# Exploring a minibinder interface with YceD

The target is large ribosomal RNA subunit accumulation protein YceD, from Pseudomonadota.

Target sequence: MSQTTIPKEAELRNWAARELSAKGSVGLDKMPRLESVTQGAHSEASANLSCRRDEQHRYLVDISTDMTVVMQCQRCLKPCDVDLSAAATLCVLWDDDAASDLPASYDPLVSGDITNLHTLVEDELLLALPAVPMHSREECQHSGNEFGNGADAEVPQRENPFAALGDLLKADSNKDSAEKD

Starting binder: FGQKKKKKKRRKRKKKIIKILKELLKLASNSSSSRLGRLYLIYAFELLNLLGADHFSGEAEEHLEEQAEAILKTFITIFKRRFKIRAKQKKS

Predicted starting complex, target first:
């Protein structure tokens, strides 16, 4: 097995000018934020970063990454495998002032001269996490736990997410409508 | 007496979840990226599904709220790092 590790750091603007790329793996131990919200992983993340410039001379990074992690199923509270997959085109910026000028298909990436590539891969995997990790219905070892299925098809539940949204919006407007976060 | 305390605790949790939803919607509306904006809205919808389930026990609700808060902090941290919003500094 010949598997290259993604370098820890790169000068992405220089890489974009030279059209450099990196293809390889990142271990979970190099991604401590992802590790802290998971129960492990079956393999290292696979990642591909391809740097380029567009016709407007922007510095771009095309990133794709995949990883299977273990999380706690919120239905049965036992471990479940979660497949994470992400792909994005990032535009490297010095500050957020220029972000509003980007095409909507680009994600801004505000970074100095040197960018941590492990953190970049980790960010994409974190953004791919489900808010509610669960087995498929058939994979769940127990289906009578304290969770309902919410809007999951099959099980007849009385709760309606849109009804909850209506109630929350009404309550919000009554008391903390002026509160900013 | 005990019922009054449970009702107050449940209202406190709802208020905390409403704050999380407000933050996600603010991030979605302020994002120049259509992908990031959509991700924040999908996550907000998943949180609303959690709120719609009335049969949670008190322990299960606390676990779900803690996980949602941790994930939101992660999203906010990623957003701020990509935009450097927390510290408005120019390189010297």
């Amino acid at each position: 097995m010949s598997q290259t590790t993604i370098p820890k750091e790169a000068e992405l603007r220089n890489w974009a000018a030279r059209e450099l790329s990196a293809k390889g793996s990142v271990g979970l131990d190099k991604m401590p934020r992802l590790e802290s919200v998971t129960q492990g992983a079956h393999s290292e993340a696979s990642a591909n970063l391809s740097c380029r410039r567009d016709e407007q001379h922007r510095y771009l990074v095309d990133i794709s990454t995949d990883m299977t992690v273990v999380m706690q199923c919120q239905r049965c509270l036992k471990p479940c495998d979660v497949d994470l997959s992400a792909a994005a085109t990032l535009c490297v910026l010095w500050d957020d002032d220029a972000a509003s000028d980007l095409p909507a298909s680009y994600d801004p990436l505000v970074s100095g001269d040197i960018t941590n590539l492990h953190t970049l891969v980790e960010d994409e995997l974190l953004l791919a996490l489900p808010a509610v990790p669960m087995h498929s219905r058939e994979e769940c070892q127990h289906s009578g736990n304290e969770f309902g299925n919410g809007a999951d098809a099959e099980v007849p539940q009385r709760e309606n997410p849109f009804a909850a949204l209506g109630d929350l919006l009404k309550a919000d407007s009554n008391k903390d409508s002026a509160e900013k976060d | 007496f005990g019922q009054k305390k449970k009702k107050k605790k449940r209202r406190k949790r709802k208020k905390k979840i409403i704050k999380i939803l407000k933050e996600l919607l603010k991030l979605a509306s302020n994002s120049s990226s259509s992908r990031l904006g959509r991700l924040y809205l999908i996550y907000a919808f998943e949180l609303l599904n959690l709120l719609g389930a009335d049969h949670f026990s008190g322990e299960a609700e606390e676990h779900l709220e803690e996980q949602a808060e941790a994930i939101l902090k992660t999203f906010i941290t990623i957003f701020k790092r990509r935009f450097k919003i927390r510290a408005k500094q120019k390189k010297s």

Every structure and binding effect here comes from computation rather than experiment.

## Around the target's 123–133 stretch

The first design changes the binder's G to K at position 37, Y to R at 43, N to D at 49 and Q to T at 67. Against the start, the computed outcome is positive for binding. Binder residue 43 trades packing on target A131 for hydrogen bonds to the target's 127–129 backbone, and binder D49 forms a salt bridge with target R158. Either could help. All four mutations enter the running best, the base for further designs until one beats it.

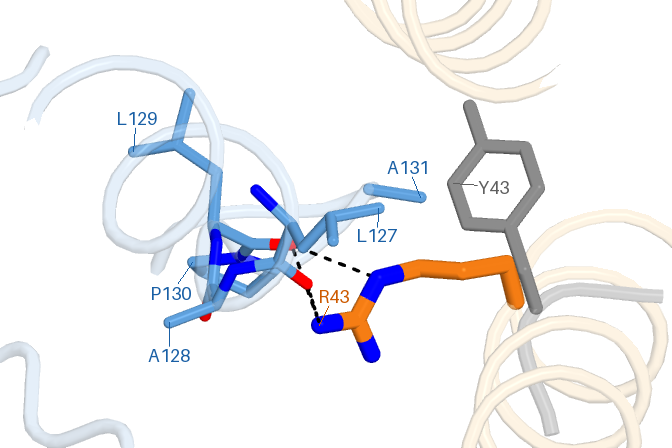
Y to R at position 43 beside target L127–A131, with the old side chain gray, the new orange and target residues blue. In every panel, a dashed line is a polar contact in that particular model; the discussion ignores those that don't recur across predictions.

Next come S to E at position 33, R to Y at 35, L to K at 64 and R to Y at 81. This variant is predicted to bind far worse than the running best, and has no reliable pose. The replaced arginines paired with target D107, E124 and D123, so lost charge pairing is a plausible cause.

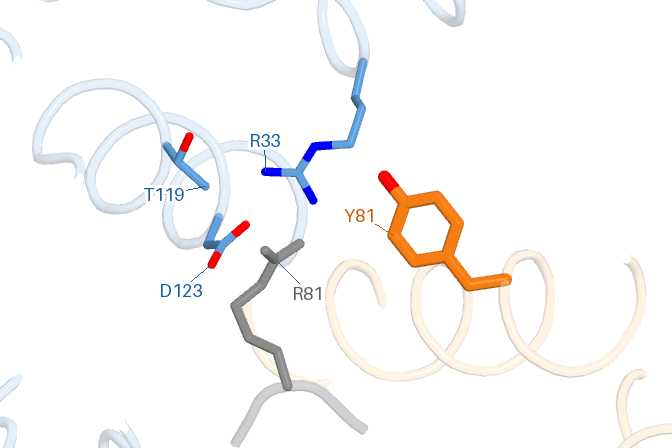
R to Y at position 81, overlaid on the earlier pose near target R33, T119 and D123.

The bottom line on H to N at position 55 and I to V at 78 is improved predicted binding. The smaller valine still meets target D123, L126 and L127, while residue 55 has no stable partner. The binder shifts and its I71 gains target M71, L129 and P133, suggesting a better hydrophobic fit. Both mutations are kept.

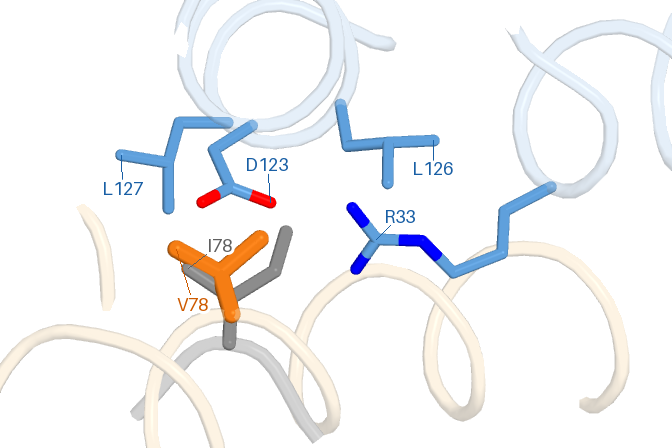
I to V at position 78, with target R33, D123, L126 and L127.

## The binder's hydrophobic side chains

With L to F at positions 21, 36 and 48, plus F to L at 83, the binder is expected to bind less tightly. In a shifted pose, its residue 21 loses target L168, 36 loses target L127, and 48 swaps target A164 and L165 for F162. The rigid rings may fit less well than leucines.

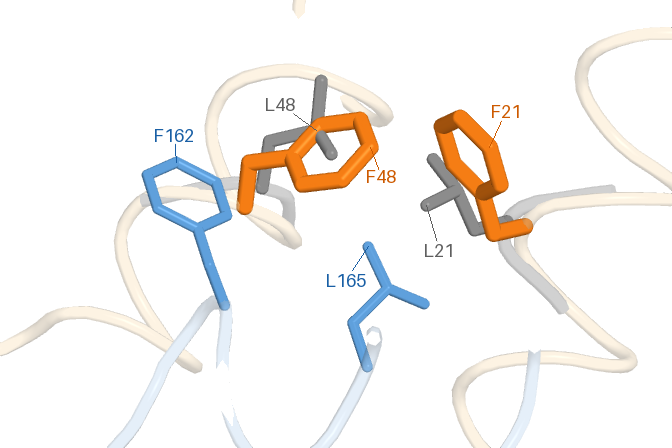
L to F at positions 48 and 21, with target F162 and L165 and the old binder overlaid on the new pose.

A to Q at position 60 with F to T at 75 computes as negative for binding. The glutamine only grazes target R75. Binder F75 rested against target L127, which the small, polar threonine scarcely reaches, probably weakening the hydrophobic packing.

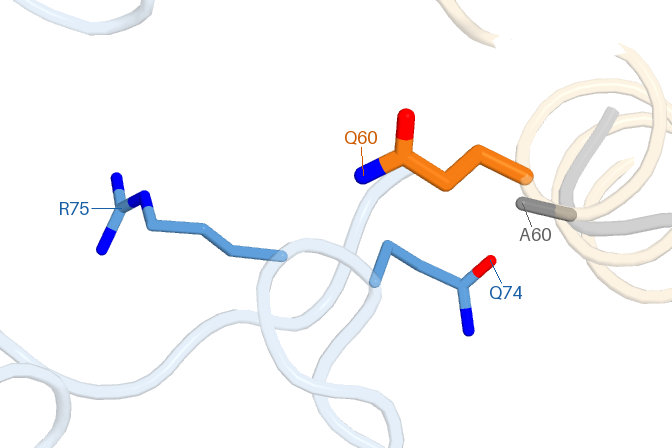
A to Q at position 60, near target Q74 and R75.

Another design combines L to F at position 36, F to L at 45, H to K at 63 and L to E at 72. Next to the running best, its modelled binding is far worse, with no dependable pose. Binder H63 hydrogen-bonded to target Q72, and binder L72 lay against target A131, where burying a charge could be costly.

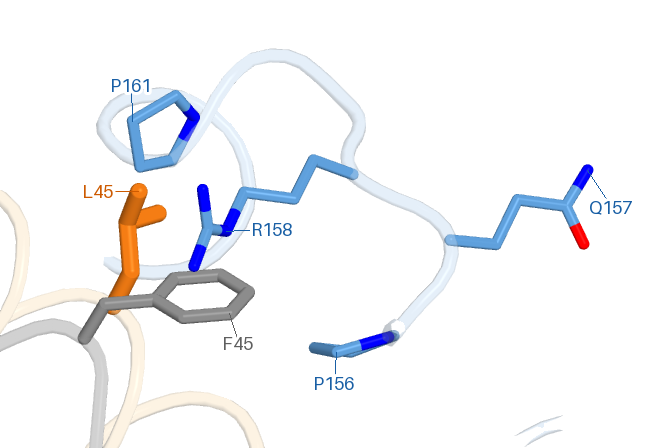
F to L at position 45, with target P156, Q157, R158 and P161.

## Around the target's D107 and P108

For L to I at position 41, L to E at 48, F to S at 56 and R to A at 82, the verdict is much poorer predicted binding. The pose is uncertain, but alanine cannot reproduce binder R82's salt bridges to target D123 and E124. Glutamate also seems ill suited to binder L48's nonpolar partners, target A164 and L165.

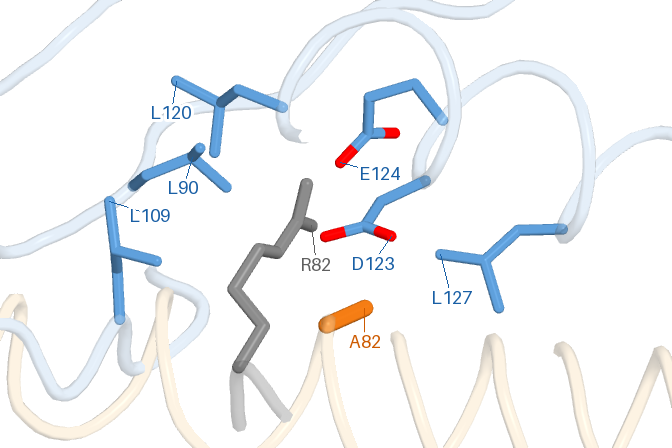
R to A at position 82, overlaid on the earlier pose near target L90, L109, D123 and E124.

With R to E at position 35, R to W at 43, A to M at 70 and F to W at 75, binding is expected to be far weaker. No trustworthy pose emerges. Binder R35 paired with target D107 and E124, so reversing its charge could bring repulsion, though the bulky tryptophans may also interfere.

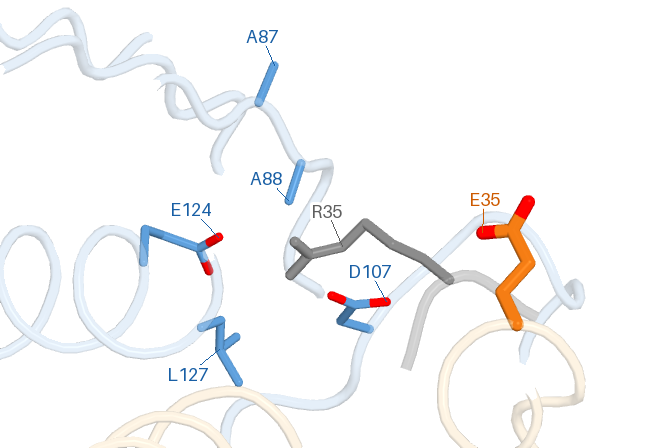
R to E at position 35, overlaid on the earlier pose near target A88, D107 and E124.

F to K at position 45 with F to Q at 83 computes as roughly flat for binding, and is not kept. Binder residue 45 has no lasting contact either way, and 83 loosens its contact with target P108. Neither ring appears essential.

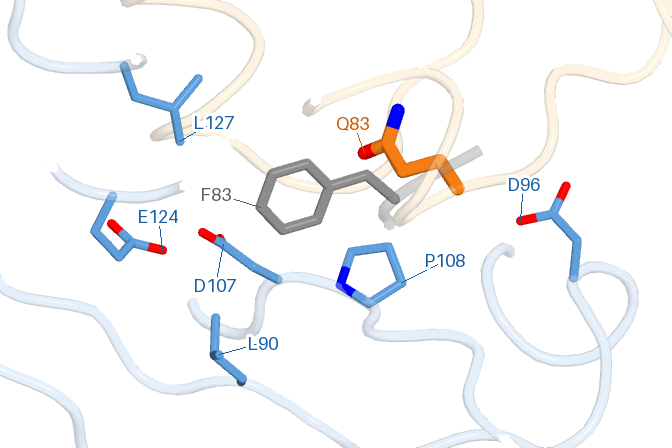
F to Q at position 83, with target D96, D107 and P108.

## The binder's first two helices

The variant with L to M at position 25, R to Q at 43, A to V at 44 and D to T at 49 is predicted to bind worse. Valine reaches target L165, but threonine drops the salt bridge to target R158, and glutamine bonds to the target backbone at L129 but no longer L127. The lost charge pair may contribute.

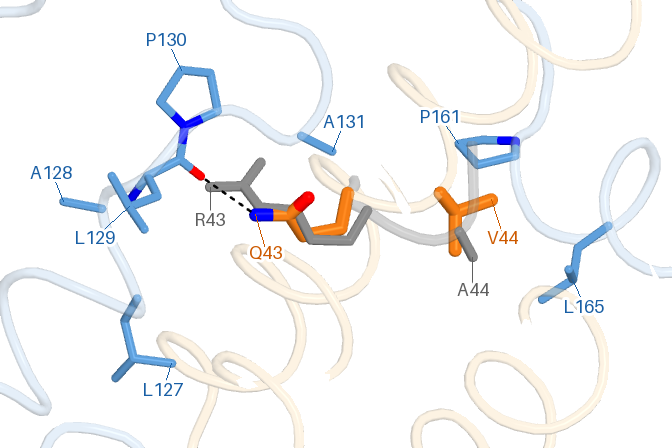
R to Q at position 43 and A to V at 44, with target L127, L129 and L165.

The bottom line on K to N at position 22, S to H at 33, A to Y at 44 and L to W at 50 is poorer predicted binding. The new rings find packing partners, including target L102, P161 and V132. However, the binder shifts, losing the hydrogen bond from its residue 33 to target D107 and a backbone bond to target A104. Extra packing apparently does not compensate.

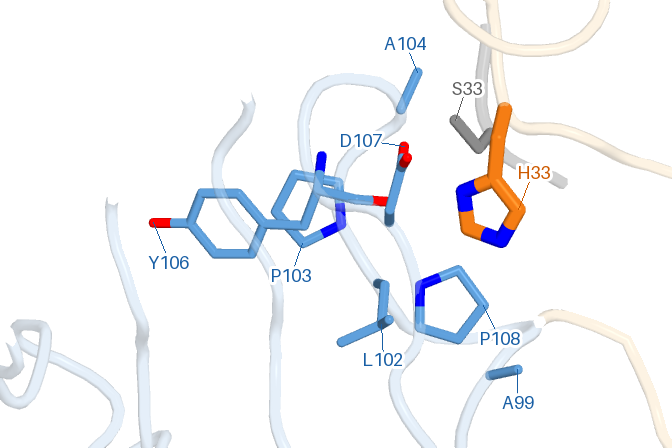
S to H at position 33, among target L102, Y106, D107 and P108.

With L to V at position 21, L to F at 25, R to Q at 35 and E to N at 46, expected binding falls sharply, and the binder cannot be placed reliably. Neutral glutamine cannot replace binder R35's salt bridges, and the shorter asparagine may miss binder E46's hydrogen bond to target A131.

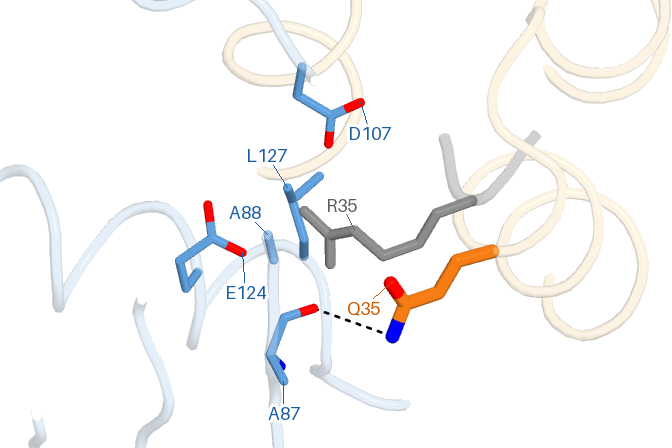
R to Q at position 35, near target A88, D107 and E124.

Changing L to I at positions 25 and 50, N to A at 55 and F to Y at 56 leaves computed binding about level, so the running best stands. Binder I25 settles against target L165 and L169, while binder K90 loses target D96 and D97. The other mutated positions hardly engage the target before or after.

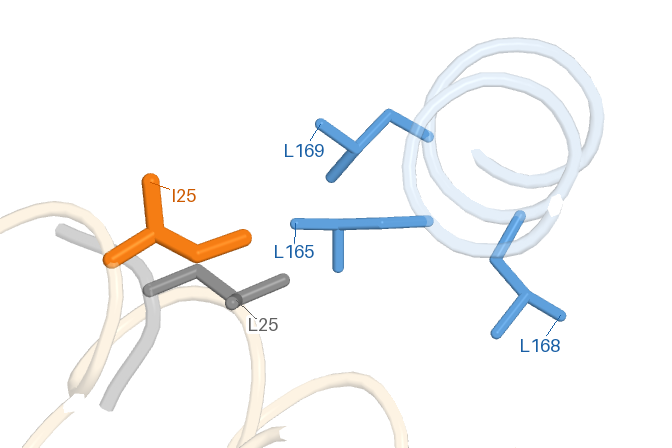
L to I at position 25, with target L165, L168 and L169.

## Near the target's R33, V37 and A104

Next to the running best, A to I at position 70 with K to L at 91 is predicted to bind worse. Isoleucine makes fuller contact with target V37, but neighbouring binder I71 loses target M71 and L129, perhaps a poor trade. Binder residue 91 remains without a stable partner.

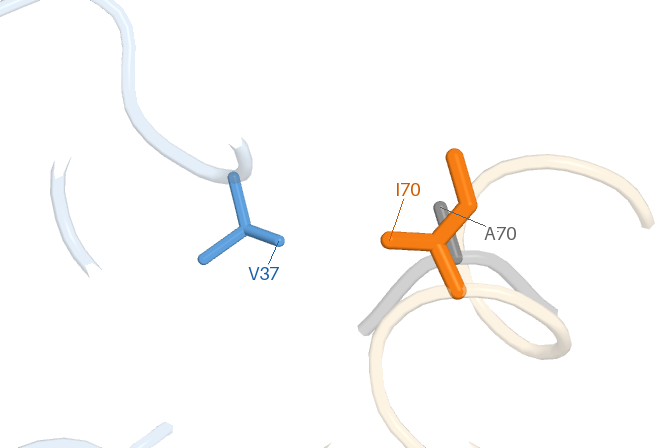
A to I at position 70, beside target V37.

For L to I at position 25, S to K at 34, E to Q at 46 and T to E at 77, the prediction is much poorer binding. The binder shifts, giving up its S34 side-chain hydrogen bond to target A104 and its T77 bond to target R33. Glutamine keeps the contacts with target A131. These changes do not clearly explain so large a drop.

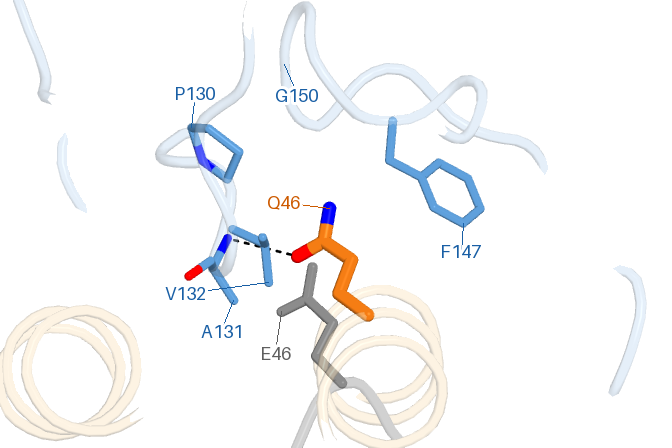
E to Q at position 46, with target P130, A131 and V132.

With K to L at position 22 and S to K at 34, the binder is expected to bind less tightly. Its residue 22 has no regular contact either way. The pose moves, and residue 34 again keeps its backbone bond to target A104 but loses the side-chain bond, suggesting that serine's hydroxyl is useful.

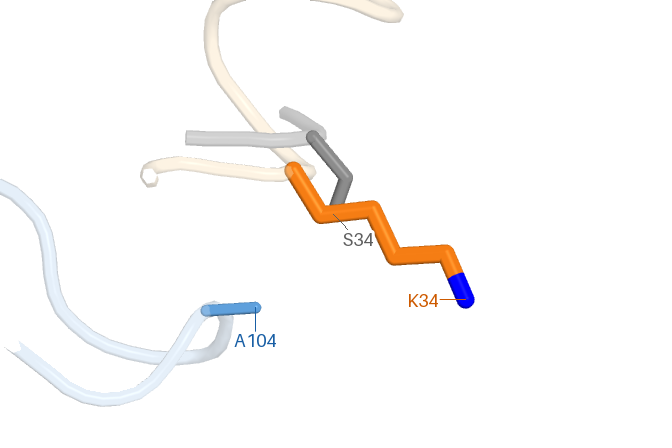
S to K at position 34, beside target A104.

## The target's L127 and its acidic neighbours

I to E at position 18, L to V at 39, R to L at 43 and F to Q at 83 together compute as positive for binding. Binder V39 and L43 only brush the target, and the arginine's hydrogen bonds disappear. Yet as the pose shifts, binder L47 gains target A131 and binder F75 gains target L126 and L129. That hydrophobic packing may outweigh the losses. This becomes the running best.

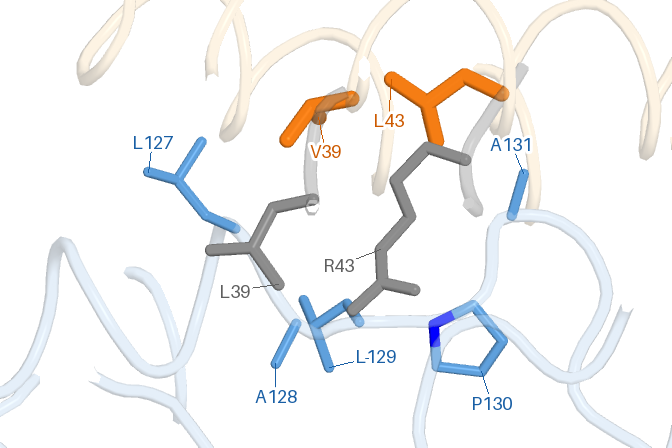
R to L at position 43 and L to V at 39, with target L127–A131.

The variant with S to H at position 34, A to I at 70, R to S at 81 and R to M at 82 is predicted to bind far worse, with no credible pose. The arginines formed salt bridges to target D123, D107 and E124, which neutral replacements cannot do. Losing the binder's S34 hydroxyl may add to the cost.

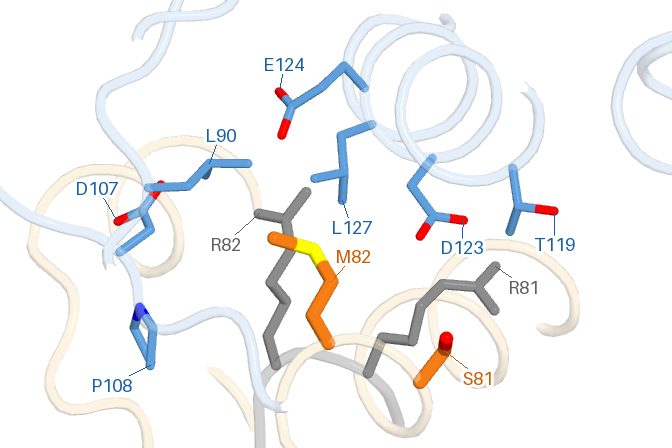
R to M at position 82 and R to S at 81, near target D107, D123 and E124.

## What YceD wants from a binder

The overall best design carries E18, K37, V39, L43, D49, N55, T67, V78 and Q83, and is predicted to bind far better than the start.

Final binder: FGQKKKKKKRRKRKKKIEKILKELLKLASNSSSSRLKRVYLILAFELLDLLGADNFSGEAEEHLEETAEAILKTFITVFKRRQKIRAKQKKS

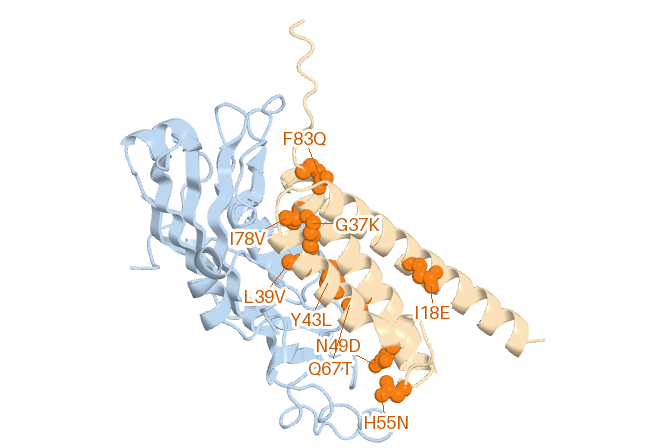
The final complex, with the target pale blue, the binder pale orange and side chains that differ from the start as orange spheres.

Because mutations always came in groups, preferences at single positions are inferences. The predictions favor arginines at binder positions 35, 81 and 82, facing the target's acidic D107, D123 and E124. Every design replacing any of them fares far worse.

They also favor hydrophobic packing on target L126, L127, L129 and A131, supplied by binder L36, L47, I71, F75, V78 and F79. Short hydroxyl side chains suit binder positions 33, 34, 67 and 77, which hydrogen-bond to target D107, A104, Q74 and R33 respectively, while binder E46 bonds to the backbone of target A131.

Binder position 43 accepts arginine or leucine, and 83 needs no ring. The predictions argue against removing the charge pairs at the acidic patch, putting polar residues at binder positions 48, 72 or 75, and adding bulk that wins a local contact at the expense of established ones.